# Substitutions in a nanobody designed against a Bosea DUF6894 protein

The target was a DUF6894 domain-containing protein from Bosea.

Target sequence: MPKFRVTSNDPQGSSRQSIDYPSEQAASDDAQRSLADMAKDALPDGKRAHFKVRVEDQAGEEVYCGSLDFQGHGREKREGRDTTES

Starting nanobody, numbered sequentially along the chain: QVQLQESGGGLVQPGGSLRLSCAASGFTVSTSSMSWVRQAPGEGREWVSFISGSGGYTYYADSVKGRFTIARDNVKNTLYLLMDSLKSDDTAVYYCAKYGWSRGGFIEIYWGQGTQVTVSS

Here is the predicted structure of the unmutated complex.
């Protein structure tokens, strides 16, 4: 079973590991679905978060890269609000 | 937390069939990437089959294609390996595994305890 180098990042930190998958497609599909899982596990720690997963083959070629950007806010005070805020 | 319990192994004759079960708790099988891996005596681990999360794509090692089927039951939260046309080369301990992602970006693979399959005349 081929090994893939998986690099992941969330607000708590990052990791880089070699993970066995049956194919590039299996590794990419799992990485993409796992972005949602990382967000579920890390939220609601903050109002802004970035999540990223990169998958490389044994030659160092990128076979997948995905990311999620989360921005959220609750009820805002009516003073000093920045209109560029999401 | 995440727990995996394999069952359904046993002694069968060549050409026979078995269904292995992997009862899961602490996560939802239907949305998890999972695999079956086997280890024969004196050998390293051999990947057998993989099922992707909610998309349900299935993959098989060449040595088992056409004979083994990976499946899951969302109601029972259980992963299955349906094994037909068993051969002596299929004798091994069979493990189920769950791929997981945790806070801090760590990637973990959770393993069950294994179930023995013996194919002997």
């Amino acid at each position: 079973m081929p090994k893939f180098r998986v690099t992941s990042n969330d607000p708590q930190g990052s990791s880089r590991q070699s993970i066995d998958y049956p194919s590039e497609q299996a590794a990419s599909d799992d990485a993409q679905r796992s972005l949602a899982d990382m967000a579920k596990d890390a939220l609601p720690d903050g109002k802004r978060a970035h999540f990223k997963v990169r998958v490389e083959d044994q030659a160092g070629e990128e076979v997948y890269c995905g990311s999620l950007d989360f921005q959220g806010h609750g009820r805002e005070k009516r003073e000093g609000r920045d209109t560029t805020e999401s | 937390q995440v727990q995996l319990q394999e069952s359904g192994g046993g002694l069968v004759q060549p050409g026979g069939s078995l269904r292995l079960s992997c009862a899961a708790s602490g996560f939802t099988v239907s949305t998890s990437s999972m695999s079956w891996v086997r280890q024969a005596p004196g050998e390293g681990r051999e990947w057998v089959s993989f099922i992707s999360g909610s998309g349900g794509y299935t993959y098989y090692a060449d040595s088992v294609k056409g004979r083994f089927t990976i499946a899951r039951d969302n109601v029972k939260n259980t992963l299955y390996l349906l094994m037909d046309s068993l051969k002596s080369d299929d004798t091994a301990v069979y493990y189920c595994a769950k791929y997981g992602w945790s806070r801090g970006g760590f990637i973990e693979i959770y393993w069950g305890q294994g179930t023995q399959v013996t194919v002997s005349s």

All structures and binding effects described here were computed, and none was tested experimentally.

## 1. S54Q/I107T

In the starting design, the initial lead, S54 of CDR2 hydrogen-bonded to target R33, while I107 of CDR3 lay against target V6 and I19 and bonded through its backbone to Q17. Against this lead, S54Q/I107T likely lost on binding. The variant could not be placed reliably, but polar threonine may have suited those hydrophobic strand residues poorly.

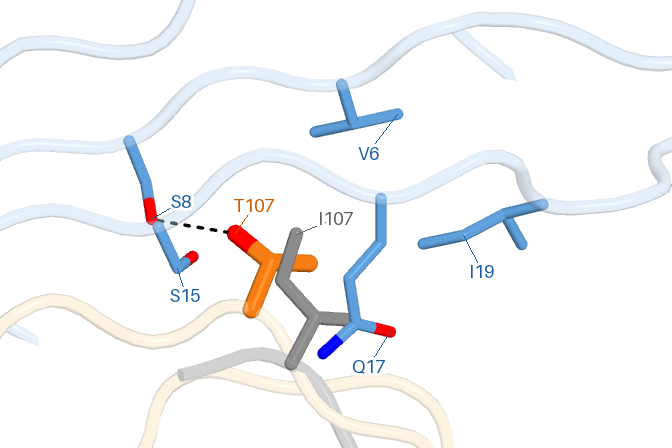
I107T near target V6, Q17 and I19, with the old side chain gray, the new one orange and target residues blue. Each close-up shows one of several predicted models, with close polar atoms joined by dashes; the text goes by what most predictions agree on, which may be fewer bonds.

## 2. F50R/R103S

F50 of CDR2 rested on target Y21, P22 and A26, whereas R103 of CDR3 only grazed target D10, Q12 and D41. Predicted binding by the F50R/R103S variant trailed that of the current lead. No dependable complex emerged, although placing a charge on a largely nonpolar patch was a plausible cost.

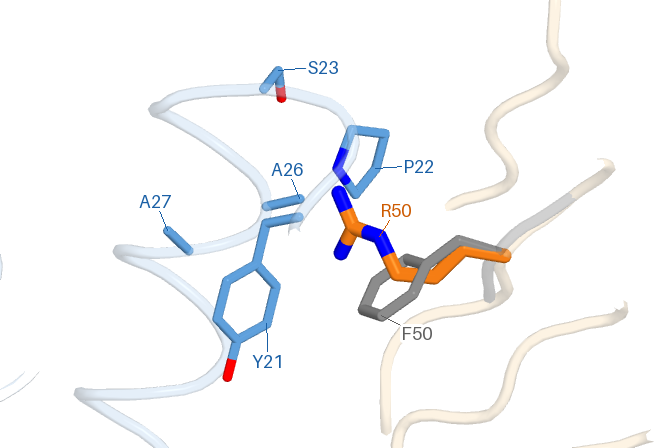
F50R overlaid on the earlier pose, beside target Y21, P22 and A26.

## 3. G55W/F106L

G55 of CDR2 had no stable contact, and F106 of CDR3 merely brushed target S15 and Q17. Carrying G55W/F106L, the nanobody was predicted to bind about as well as the current lead, which was retained. Its placement was too uncertain to explain the tie.

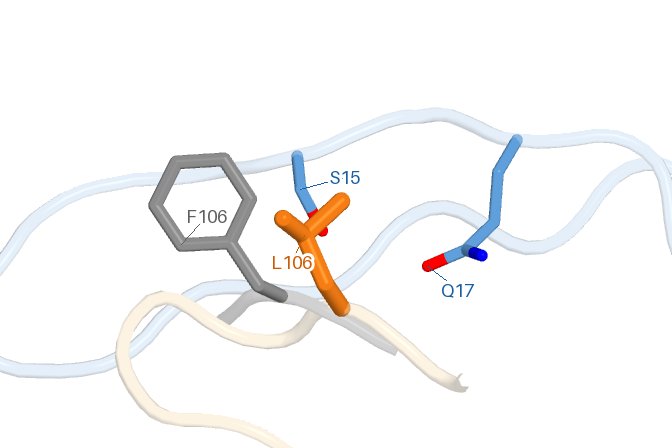
F106L beside target S15 and Q17.

## 4. R103D/F106T

Binder R103 lightly touched target D10, Q12 and D41, as F106 did target S15 and Q17. Swapped into the current lead, R103D/F106T impaired predicted binding. The geometry was unresolved, but an aspartate at 103 might have been repelled by the nearby target aspartates.

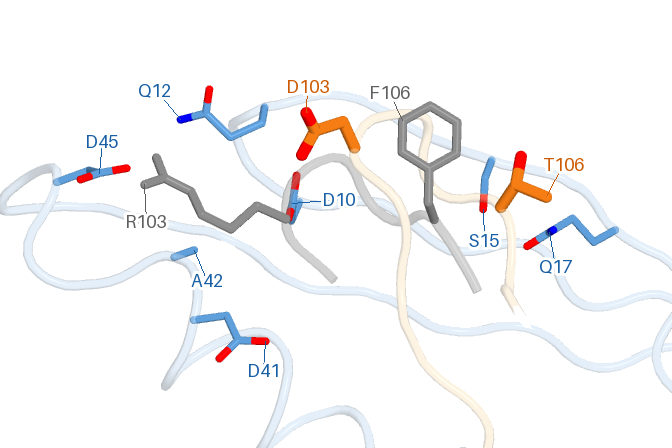
R103D/F106T overlaid on the earlier pose, near target D10, S15, Q17 and D41.

## 5. W101Q/I107T

In CDR3, W101 packed against target S8, S34 and M38, and I107 against target V6 and I19. Against the current lead, W101Q/I107T likely lost on binding. No trustworthy pose was obtained. Making both residues smaller and more polar presumably removed hydrophobic packing, though their separate costs were unknown.

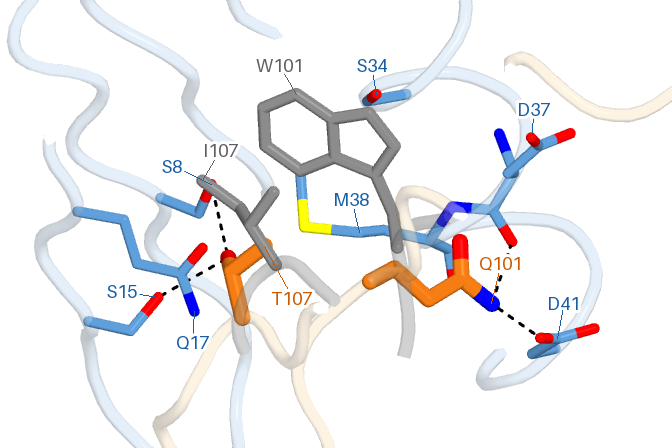
W101Q/I107T among target S8, Q17, S34 and M38.

## 6. G55R/F106H

Binder G55 lacked a steady partner, and F106 only skimmed target S15 and Q17. Predicted binding by the G55R/F106H variant surpassed that of the current lead, and both substitutions were carried forward.

R55 formed a salt bridge with D29 on the target helix, and H106 packed against target Q17. Binder S33 and I107 gained packing on target D30 and S34, respectively, while hydrogen bonds from Y99 to target D20 and from G105 to target S8 and S15 disappeared. The charge pair, a more polar ring beside glutamine, or both may have helped.

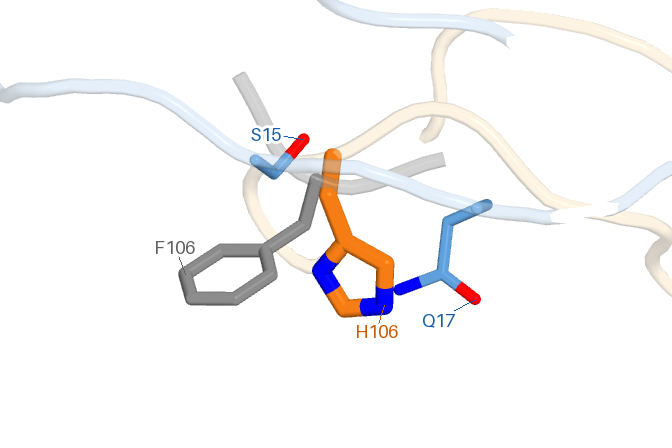
F106H beside target S15 and Q17.

## 7. Y99N/W101Y

Y99 of CDR3 lay against target I19 and Y21, while W101 covered target S34, D37 and M38 and bonded through its backbone to S34. Carrying Y99N/W101Y, the nanobody was predicted to be a weaker binder than the current lead.

N99 hydrogen-bonded to target Y21 and D30, and the binder's G105 backbone to target S8, D10 and S15. However, Y101 kept only the packing on S34 and M38, and I107 lost target S34. The added hydrogen bonds apparently did not repay the reduced packing.

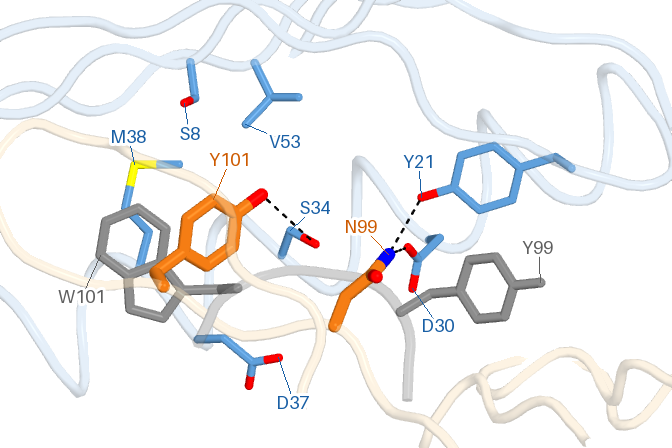
Y99N/W101Y among target Y21, D30, S34 and M38.

## 8. T31S/R55L

T31 of CDR1 hydrogen-bonded to target R33, and binder R55 paired with target D29. Introduced into the current lead, T31S/R55L weakened modelled binding. Leucine cannot form a salt bridge and serine lacks threonine's methyl group, but without a reliable structure neither difference could be blamed.

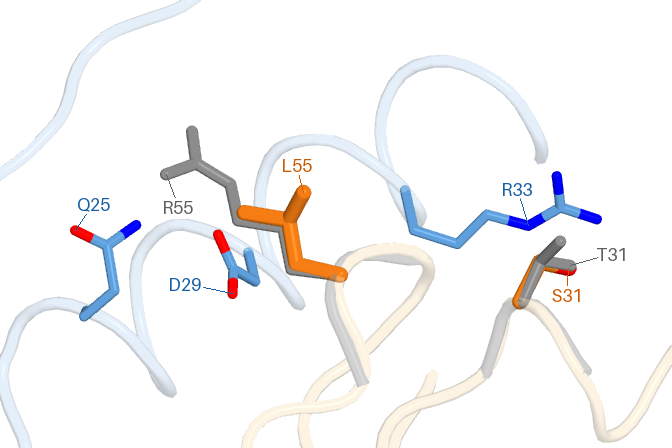
T31S/R55L overlaid on the earlier pose, near target Q25, D29 and R33.

## 9. G100S/I107V

G100 of CDR3 grazed target D30 and S34, while I107 packed against target V6, I19 and S34. Against the current lead, G100S/I107V likely lost on binding. The new contacts remained uncertain. A side chain at 100 may have crowded the helix, or valine may have filled the space at 107 less well.

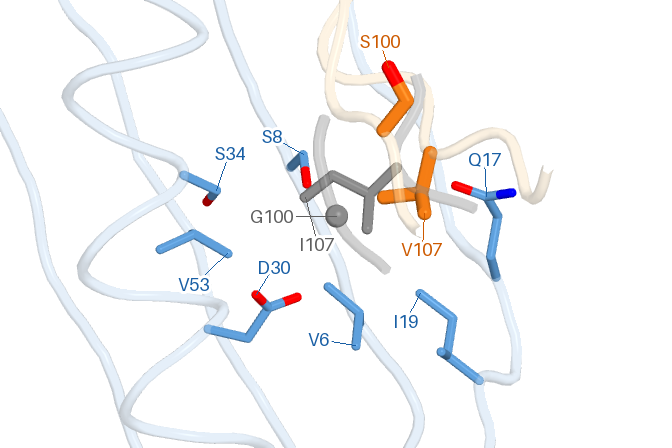
G100S/I107V near target V6, I19, D30 and S34.

## 10. R55K/Y99F

Binder R55 was salt-bridged to target D29, and Y99 rested on target I19 and Y21. Computed binding by the R55K/Y99F variant fell behind that of the current lead. No clear binding mode explained why these conservative substitutions fared worse, although the tyrosine hydroxyl or arginine's geometry might have mattered in this lead.

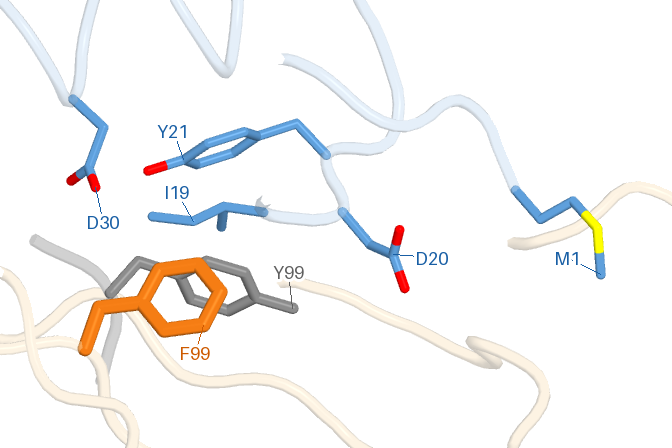
Y99F near target I19, D20, Y21 and D30.

## 11. S52T/G105S

S52 of CDR2 scarcely reached target D29, and G105 of CDR3 had no persistent contact. Carrying S52T/G105S, the nanobody was predicted to be a far stronger binder than the current lead, and replaced it.

T52 packed against target A26, whereas S105 found no steady partner. The binder's T31 backbone gained a hydrogen bond to target R33, H106 gained packing on target S15, and R55 lost its salt bridge. Threonine's extra methyl group may have seated CDR2 better on the helix, but serine could also have helped by restricting the CDR3 conformation.

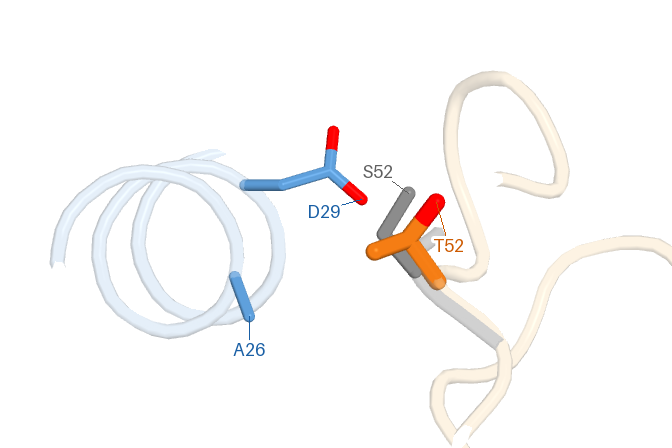
S52T beside target A26 and D29.

## 12. Y99N/H106N

Binder Y99 lay on target I19 and Y21, and H106 both packed against and hydrogen-bonded to target S15. Swapped into the current lead, Y99N/H106N severely impaired predicted binding. The complex could not be modelled with confidence. Both variants containing Y99N had lost, suggesting a need for the ring, though neither isolated it.

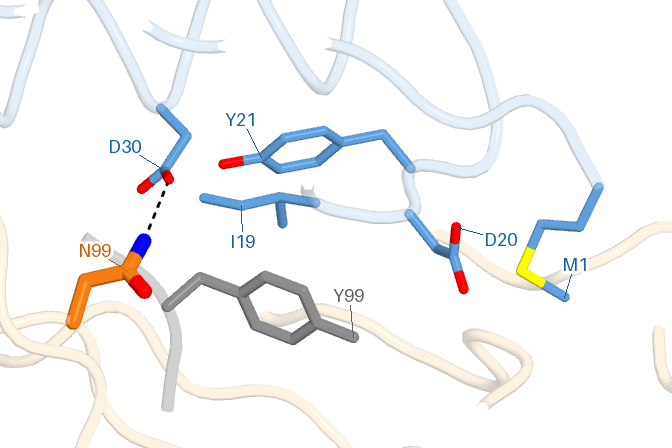
Y99N near target I19, Y21 and D30.

## 13. R55G/E108D

Binder R55 no longer held a steady contact, and E108 of CDR3 only brushed target I19. Against the current lead, R55G/E108D likely won on binding, and both substitutions were kept.

The restored G55 made no stable contact, D108 packed against target Q17, and W101 gained a hydrogen bond to target D41. Binder Y57 and H106 lost their packing on target Q25 and S15, respectively. The arginine appeared dispensable by this stage, and the shorter acid may have let CDR3 settle better along the strand.

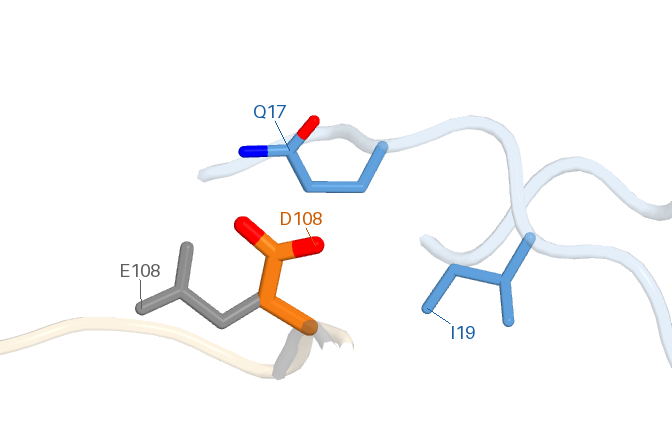
E108D beside target Q17 and I19.

## 14. Y59F/I107F

Y59 of CDR2 packed against target P22, S23 and A26 and hydrogen-bonded to S23, while I107 sat among target V6, S8, S34 and V53. Predicted binding by the Y59F/I107F variant trailed far behind that of the current lead.

F59 kept the packing but lost the hydrogen bond. F107 additionally reached target I19, D30 and A31, and binder W101 exchanged its hydrogen bond to target D41 for packing. Despite further contacts gained by binder S33 and T52, the bulky ring may have strained the fit, and the missing hydroxyl may also have been costly.

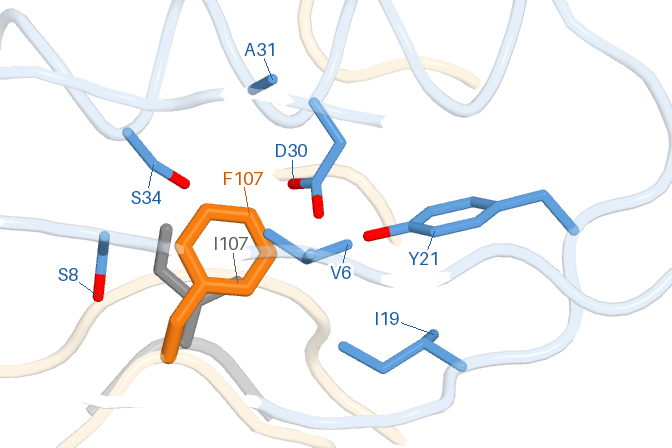
I107F among target V6, S8, I19, D30, A31 and S34.

## 15. S33Q/G100E

Target D30 was contacted by S33 of CDR1 and hydrogen-bonded by the backbone of binder G100. Carrying S33Q/G100E, the nanobody was expected to be a far weaker binder than the current lead. No convincing arrangement was found. Larger side chains plausibly crowded this spot, and glutamate would have brought like charges together.

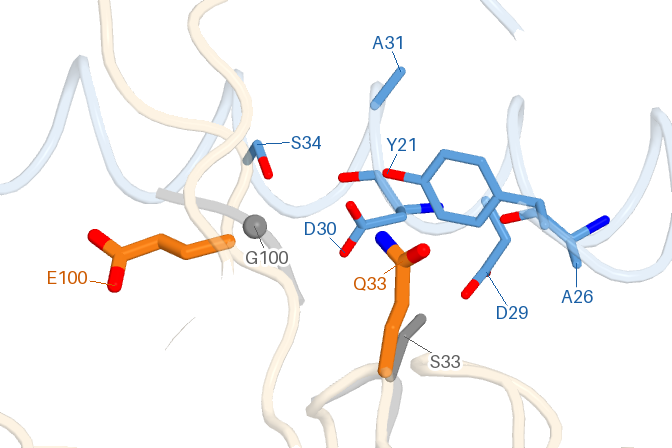
S33Q/G100E overlaid on the earlier pose, near target D29, D30 and S34.

## 16. G100T/I107L

The binder's G100 backbone bonded to target D30, and I107 contacted target V6, S8, S34 and V53. Placed in the current lead, G100T/I107L sharply reduced predicted binding. The pose was indeterminate, but as with G100S/I107V, the result suggested little room at 100, a preference for isoleucine's shape at 107, or both.

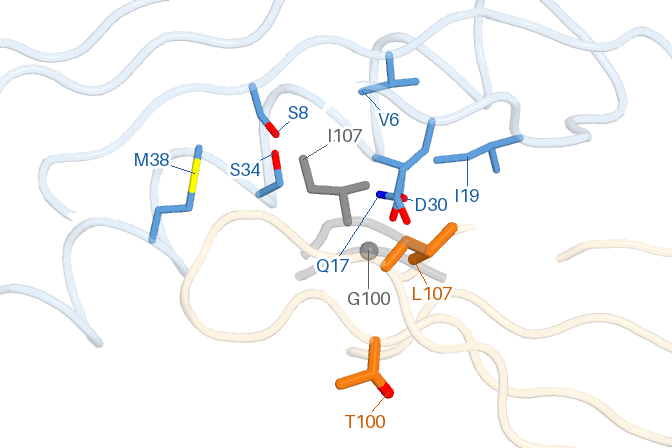
G100T/I107L near target V6, S8, D30 and S34.

## 17. Y59H/R103H

Binder Y59 covered target P22, S23 and A26, with a hydrogen bond to S23, and R103 leaned on target D41. Against the current lead, Y59H/R103H likely lost on binding.

H59 retained only P22. H103 kept the packing on D41 and added a hydrogen bond to it, while binder S54 lost its bond to target R33. The losses in CDR2 probably outweighed that gain.

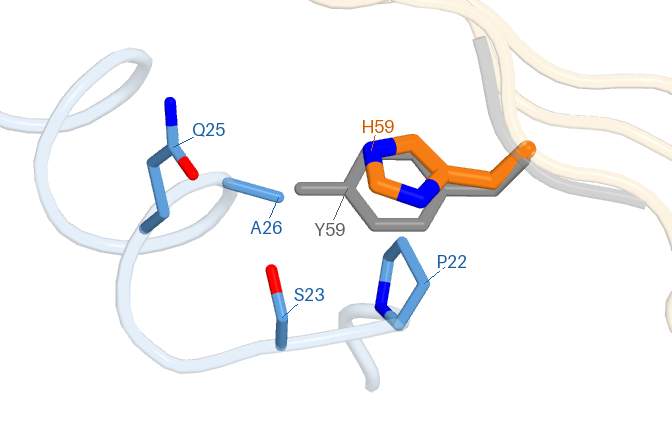
Y59H beside target P22, S23 and A26.

## 18. Y99K/W101R

Binder Y99 packed against target I19 and Y21, while W101 lay along target S34, D37 and M38, with hydrogen bonds to S34 and D41. Predicted binding by the Y99K/W101R variant fell far short of that of the current lead. Its contacts could not be established, but flexible cations were presumably poor replacements for aromatic rings, even near acidic residues.

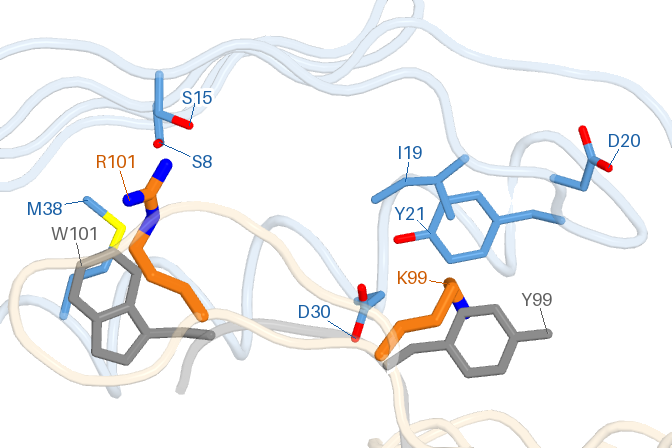
Y99K/W101R overlaid on the earlier pose, near target I19, Y21, D30 and M38.

## The resulting design and the target's preferences

The best design was variant 13, which differed from the start by S52T/G105S/F106H/E108D. It was predicted to bind far better than the starting nanobody, and its interface was modelled with moderate confidence.

Final sequence: QVQLQESGGGLVQPGGSLRLSCAASGFTVSTSSMSWVRQAPGEGREWVSFITGSGGYTYYADSVKGRFTIARDNVKNTLYLLMDSLKSDDTAVYYCAKYGWSRGSHIDIYWGQGTQVTVSS

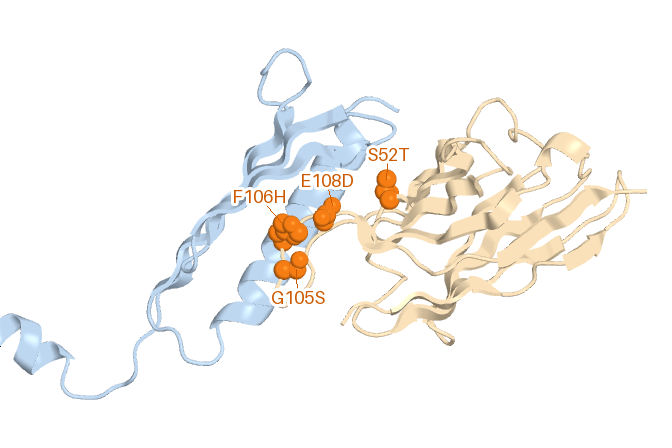
The final complex, with the target pale blue, the binder pale orange and side chains that differ from the start as orange spheres.

Because substitutions came in pairs, preferences at single positions remained inferences. The predictions favored aromatic residues across the target's loop and helix: F50 and Y59, alongside the unvaried framework residue W47, around target P22; Y99 on target I19 and Y21; and W101 along target S34, D37 and M38. They also favored isoleucine at 107, between the strands and the helix, where every variant with a replacement lost.

Near target A26, D29, D30 and R33, the predictions favored small binder residues, namely S33, T52, S54 and G100, while a salt bridge from position 55 was dispensable. Binder H106 and D108 offered suitably polar partners for target Q17, with S105 possibly shaping their loop. The predictions disfavored bulk or negative charge beside target D30, charged or small polar replacements for the central aromatics, and hydrogen bonds gained at the expense of packing.